User: Here is the target, an SRPBCC domain-containing protein: MTVISTTPDREKLEMTVVAEFDASVDQVWQVWEDPRKLEKWWGPPTWPATFTTFEFTEGGKAEYHMTGPEGEKAPGYWRFEAIEENRRIRLLDGFATEDGSPNDQMPNMVMEMTLDEAGGKTKMTTVTKFNSLEELEQLLEMGMDEGMTLAMGQIDDLL

And the starting nanobody: EVQLVESGGGLVQAGGSLGLSCSASGLTFKYRAMGWYRQAPGKQREFVARIDAFNRTLYADTVKGRFTISRDNAKNTVYLQMNSLKPEDTAVYYCSSDRMFTEEYWGQGTLVTVSS

Modelled complex:
Amino acid sequence: MTVISTTPDREKLEMTVVAEFDASVDQVWQVWEDPRKLEKWWGPPTWPATFTTFEFTEGGKAEYHMTGPEGEKAPGYWRFEAIEENRRIRLLDGFATEDGSPNDQMPNMVMEMTLDEAGGKTKMTTVTKFNSLEELEQLLEMGMDEGMTLAMGQIDDLL
Amino acid sequence: EVQLVESGGGLVQAGGSLGLSCSASGLTFKYRAMGWYRQAPGKQREFVARIDAFNRTLYADTVKGRFTISRDNAKNTVYLQMNSLKPEDTAVYYCSSDRMFTEEYWGQGTLVTVSS
């Protein structure tokens, strides 16, 4: 099982997703750093992602959209705050307008991914920090946890 | 128990207008994406409009400019205002309550008939 836990913490305003892969840290890192691999898993199976901008460096940005089964577009953006090769990414995760710019009327979150090697496997821990309890509840009820679990379940096919 | 109940269907002349509503219970309405779909006889159900929890709207090309989706979170109700109706709009209209990536709950439908 790829995703082994998903844990909201309403006191810390966080959601933690832990996944484990029978792969090296380098292999798991590549599914984040290569936008052509990232596109194959970031969106759930019915909502594939397309990355139109991907500047994988501290201070860089990513612009993407997910395309739904009826042609729906869900645009989003990242801004990389920290990148420690093969170990950690911290990014601002947000909703975008149709032109790819940040939508200031929508919530944003900070996501921090870390990789740890143990026993020939790689553990990927993703912590999402929300700005308020209301936004945490809203995004979880919209299915953010389910979406992340479905998306991460596609990573094994890329390793 | 989640219940979605559509109302407002009926017979209308081509070029006319009709408003549909859908009352929701058993869910946290303000956090849900709500949608409208339609199914004409002998055809597959097709997407009409969606409004998400952040009030972003999406419309099928065939209805864009003529139909307006809206929501009232205080009343747990989603609306579809249909203007400039055509005989091709004749269908059973279904309300849905969706999570971000899946259609989860459906109403029983309300019939709209547009006569020429």

Where do they meet?

Reply: The nanobody faces a helical stretch of the target that includes Glu141, Met142 and Glu146, a strand carrying Glu72, and loops bearing Trp47, Glu70 and Met106. The site mixes acidic and hydrophobic side chains. Numbering is sequential along each chain, and every swap is in the binder. All structures and binding effects here are computed, not measured.

User: Does L58F, in CDR2, sacrifice binding strength?

Reply: No, predicted strength improves. Leu58 packs against target Glu72, and so does Phe58. The flat ring probably covers the glutamate's carbon chain better. This variant becomes the incumbent, the design to beat.

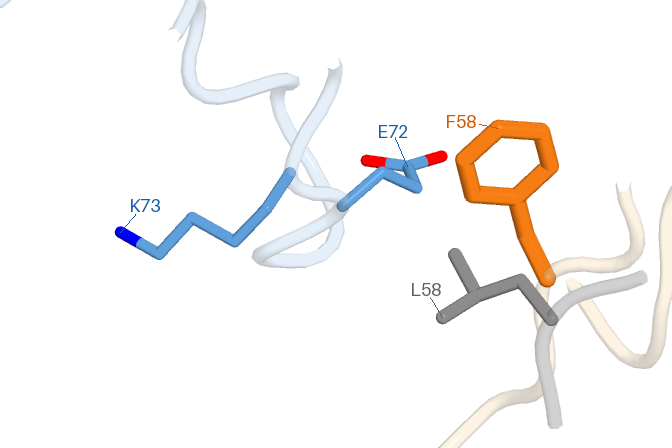
L58F near target Glu72 and Lys73, with the old side chain gray, the new one orange and target residues blue. In every panel, a dashed line is a polar contact in that particular model; the text counts only contacts that most of the models share.

User: Is F58G harmful or helpful to the complex?

Reply: Very harmful, by prediction. Glycine removes the ring resting on target Glu72, and no reliable binding arrangement emerges. Lost packing and a looser backbone could both contribute. Phe58 stays.

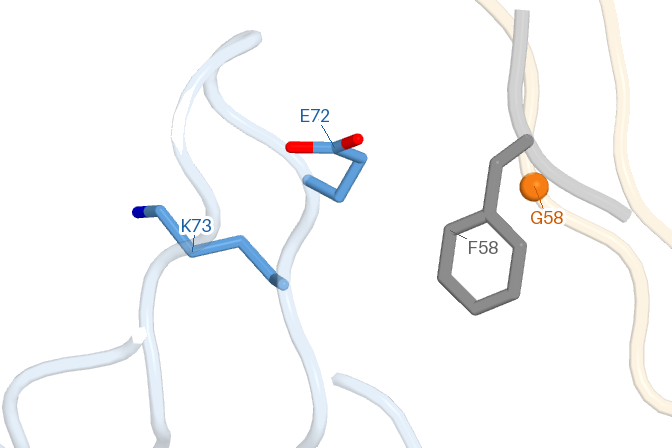
F58G near target Glu72 and Lys73.

User: What is the net effect of T102I, in CDR3?

Reply: Essentially none is predicted. Thr102 only grazes target Glu146, while isoleucine packs against it. That closer contact brings no evident gain, so the incumbent stands.

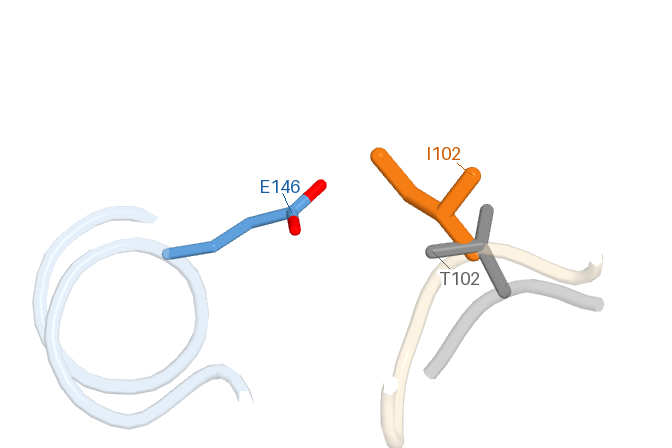
T102I near target Glu146.

User: Would R99L, also in CDR3, compromise the binder's hold?

Reply: Yes, the predicted hold weakens. Arg99 forms salt bridges with target Asp145 and Glu146 and hydrogen-bonds to the backbone of Leu140. Leucine can do neither and just brushes target Glu141, while binder Arg32 loses its salt bridge to that residue. This acidic patch seems to suit a positive hydrogen-bond donor. Arg99 stays.

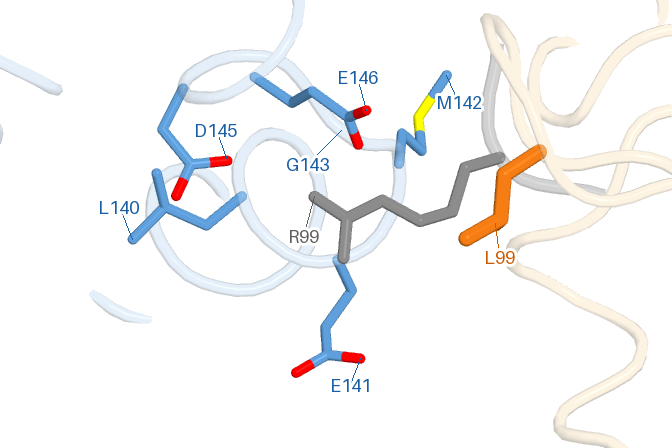
R99L near target Leu140, Glu141, Asp145 and Glu146.

User: Does R32S/R56G/F101V, spanning all three CDRs, damage the interface?

Reply: Yes, predicted binding suffers badly, and the binder cannot be placed with confidence. In the incumbent, Arg32 pairs with target Glu141, Arg56 lies against target Met106, and Phe101 packs on target Pro44, Trp47 and Gly147. All three side chains shrink at once, so the blame cannot be divided. None of the swaps is kept.

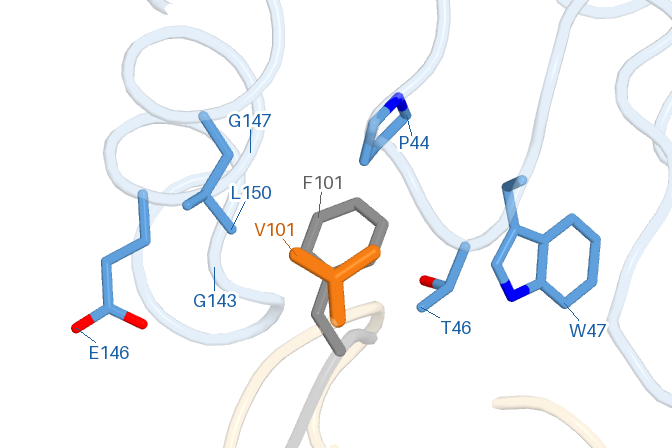
F101V near target Pro44, Trp47 and Gly147.

User: Does R32Y/R99K/F101Y sacrifice binding strength?

Reply: No, computed strength improves. Tyr32 gives up the salt bridge to target Glu141 and makes no consistent contact. Lys99 keeps a positive charge but trades arginine's contacts for a hydrogen bond to the backbone of target Glu141 and packing on Glu141 and Met142. Tyr101 preserves the ring contacts with target Pro44, Trp47 and Gly147.

Elsewhere, binder Tyr37 gains a hydrogen bond to target Glu70, and binder Tyr31 loses touch with target Glu137. This round cannot credit any one swap, and all three enter the new incumbent.

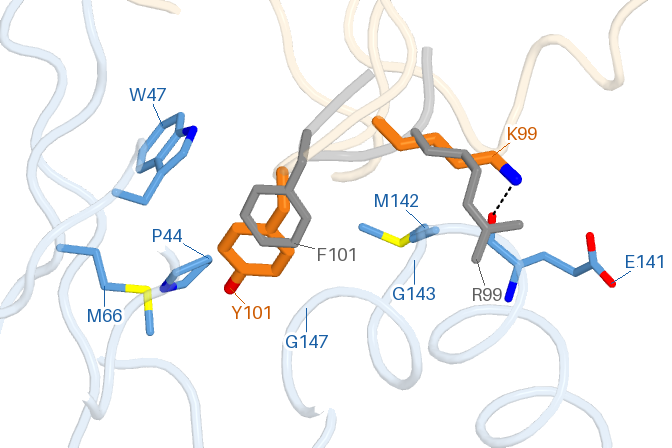
F101Y and R99K near target Pro44, Trp47, Glu141 and Met142.

User: Is A53L/R56M/Y101V, across CDR2 and CDR3, harmful or helpful?

Reply: It is predicted to be very harmful, with no dependable model of the complex. Leucine adds bulk where Ala53 meets target Met142, methionine removes Arg56's charge beside target Met106, and valine takes the ring away from target Trp47. Any of these could matter. The incumbent is unchanged.

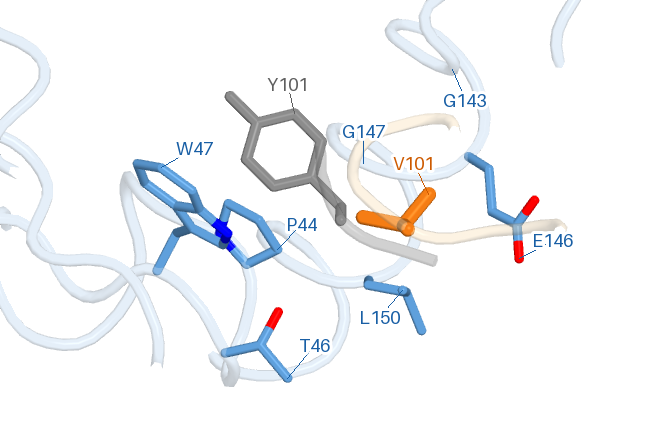
Y101V near target Pro44, Trp47 and Gly147.

User: What is the net effect of F58G/Y101R/T102I?

Reply: A large predicted loss, with the binder's placement uncertain. The rings against target Glu72 and Trp47 both go, as does the hydrogen bond Thr102 now makes to target Glu146. F58G is already very damaging alone, so this says little about the other two swaps. All are dropped.

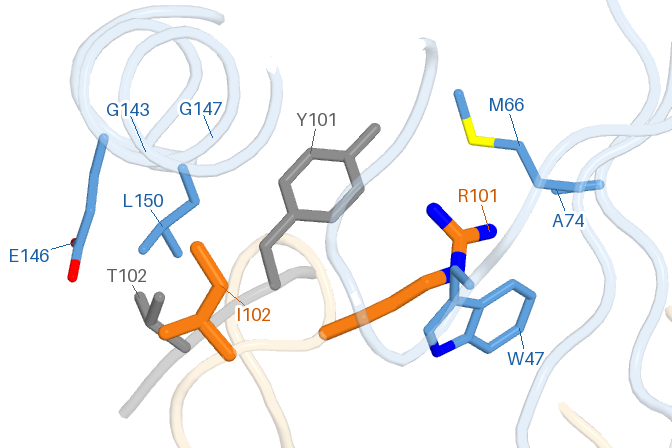
Y101R and T102I near target Trp47, Glu146 and Leu150.

User: Would Y31E, in CDR1, compromise the hold?

Reply: Yes, the modelled hold weakens sharply. Tyr31 packs against target Gln138 and Glu141. Glutamate still touches Glu141 but puts two negative charges close together, and repulsion is a likely cause. Binder Lys30 gains a salt bridge to Glu141, yet binder Lys99 loses its contacts with target Glu141 and Met142. Tyr31 stays.

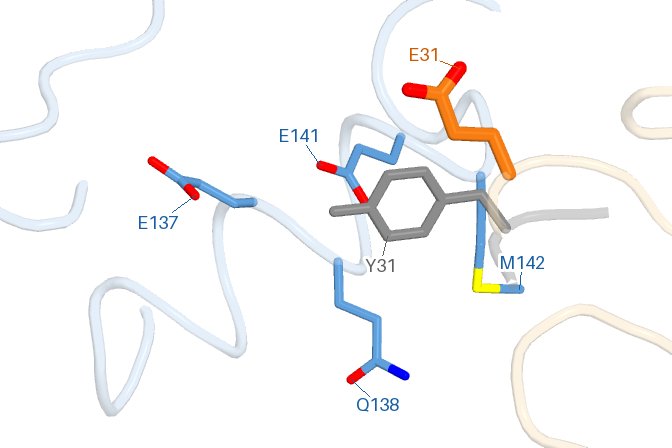
Y31E near target Gln138, Glu141 and Met142.

User: Does F58D damage the interface?

Reply: Yes, predicted binding suffers greatly. Unlike the ring, Asp58 does not pack on target Glu72, and it hydrogen-bonds to the backbone of target Lys73. Binder Arg50 loses its salt bridge to Glu72, binder Tyr37 switches from target Glu70 to Glu72, and binder Arg45 pairs with Glu70. Together with the glycine result, this suggests position 58 needs hydrophobic bulk. Phe58 remains.

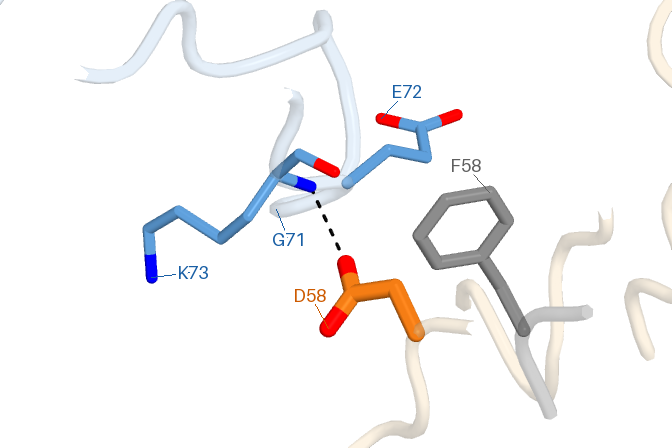
F58D near target Glu72 and Lys73.

User: Does A53L alone sacrifice binding strength?

Reply: Yes, a great deal of predicted strength is lost, and no convincing complex forms. Ala53's methyl group already reaches target Met142, so leucine probably has no room. This swap could by itself account for the result of A53L/R56M/Y101V. Ala53 stays.

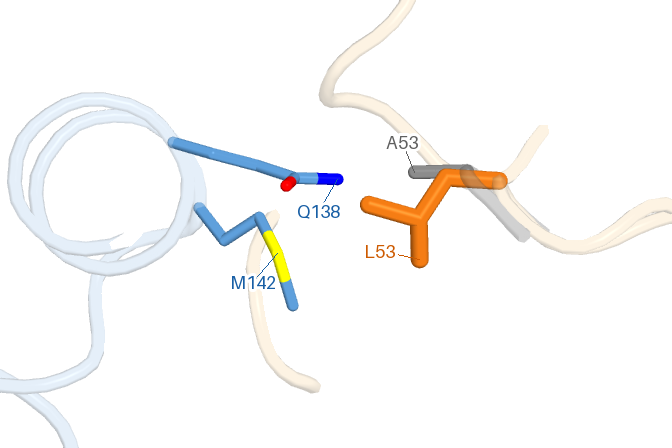
A53L near target Gln138 and Met142.

User: Is T102I harmful or helpful on the present incumbent?

Reply: Helpful, the predictions say. Isoleucine trades threonine's hydrogen bond to target Glu146 for packing on both Glu146 and Leu150. Binder Met100 also gains packing on target Pro44 and Gly143 and a backbone hydrogen bond to Thr46. The same swap is neutral before R32Y/R99K/F101Y, so its value appears to depend on how the surrounding loop sits. Ile102 joins the incumbent.

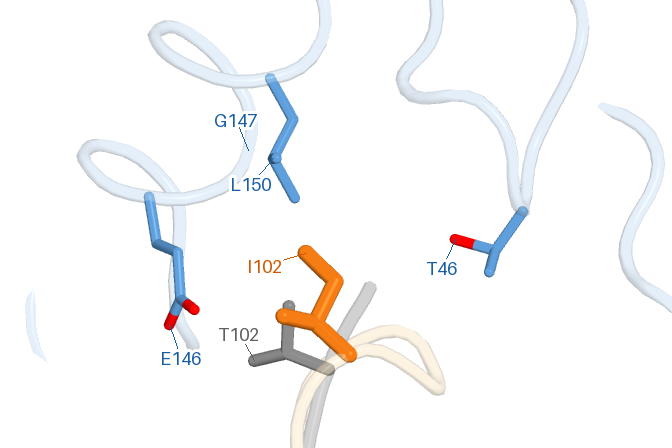
T102I near target Thr46, Glu146 and Leu150.

User: What is the net effect of Y31R/R56N/I102H?

Reply: A large computed loss, leaving no trustworthy placement. The swaps replace the ring against target Gln138 and Glu141, shorten Arg56 near target Met106, and put a polar ring where isoleucine meets target Leu150. Their separate effects are unresolved here, and none is kept.

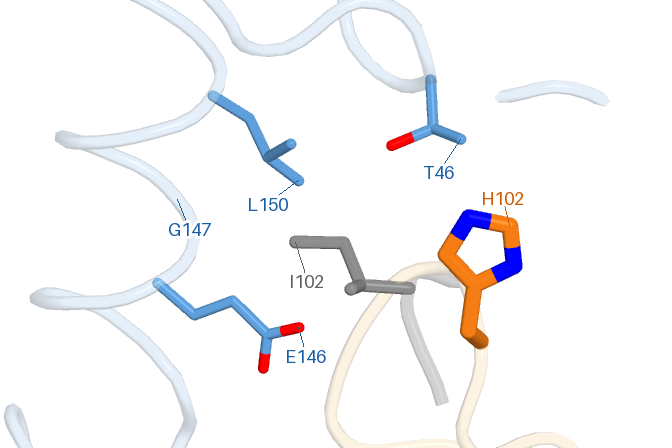
I102H near target Glu146 and Leu150, with the variant laid onto the earlier design's pose.

User: Would Y101F compromise the hold?

Reply: Yes, the predicted hold is far weaker. In this incumbent, Tyr101 packs on target Thr46, Trp47, Pro69 and Glu72 and hydrogen-bonds to Glu72. Phenylalanine keeps Trp47 but otherwise shifts to target Pro44, Met66 and Ala74. The earlier incumbents accommodate phenylalanine, but here the hydroxyl seems to anchor the ring. Tyr101 stays.

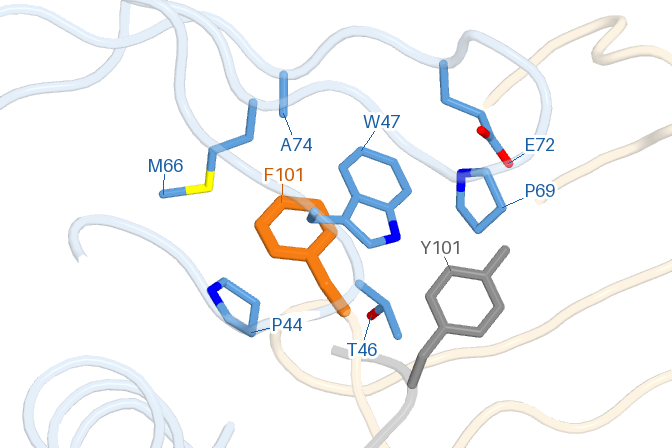
Y101F near target Trp47, Met66, Pro69 and Glu72.

User: Does R56N alone damage the interface?

Reply: Yes, modelled binding suffers heavily. Arg56 only skims target Ala74, Pro75, Phe95 and Met106, whereas asparagine packs on Met106 and hydrogen-bonds to target Asn103. Those local contacts don't explain the loss. The cause may be a wider shift, as binder Arg50 and Phe58 both lose their contacts with target Glu72, and binder Tyr37 moves there from target Glu70. Arg56 stays.

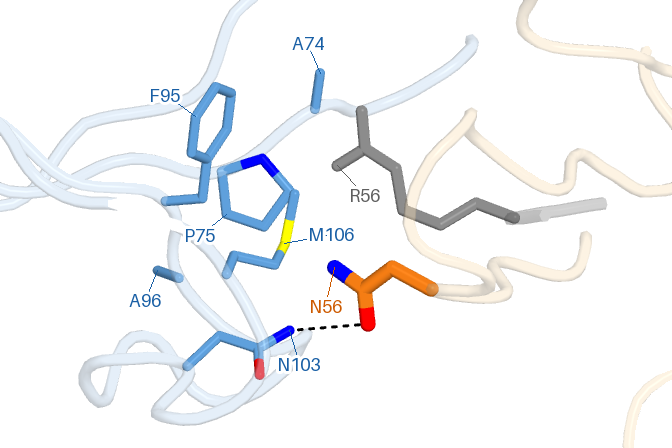
R56N near target Phe95, Asn103 and Met106.

User: Which design comes out best?

Reply: The one carrying R32Y/L58F/R99K/F101Y/T102I: EVQLVESGGGLVQAGGSLGLSCSASGLTFKYYAMGWYRQAPGKQREFVARIDAFNRTFYADTVKGRFTISRDNAKNTVYLQMNSLKPEDTAVYYCSSDKMYIEEYWGQGTLVTVSS

It is predicted to bind far better than the start, with a confidently modelled interface.

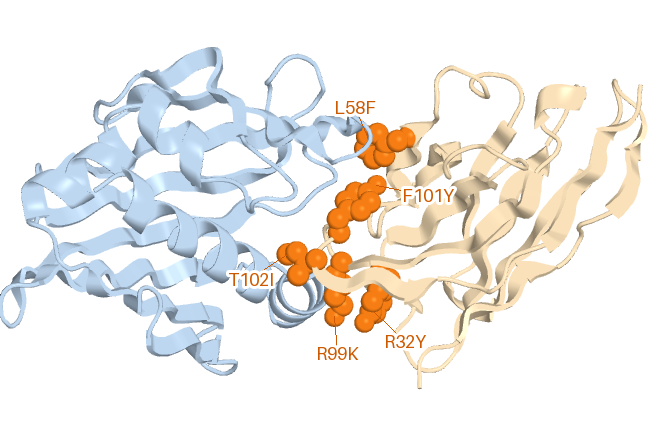
The final complex, with the target pale blue, the binder pale orange and side chains that differ from the start as orange spheres.

User: What does this target want from a binder?

Reply: The predictions favor surrounding target Glu72 with a ring from Phe58, a salt bridge from Arg50 and a hydrogen bond from Tyr101, whose ring also meets target Trp47. Along the target's helical stretch, they favor aromatic Tyr31 at Glu141, a positive residue at binder position 99, small Ala53 at Met142 and hydrophobic Ile102 at Leu150. They also favor keeping Arg56, despite its light contacts. Binder Tyr37, Phe47, Phe54 and Met100 add to the interface, though no round varies them.

They disfavor acidic side chains at binder positions 31 and 58, glycine at 58, leucine at 53 or 99, and removing the hydroxyl at 101 in the final design.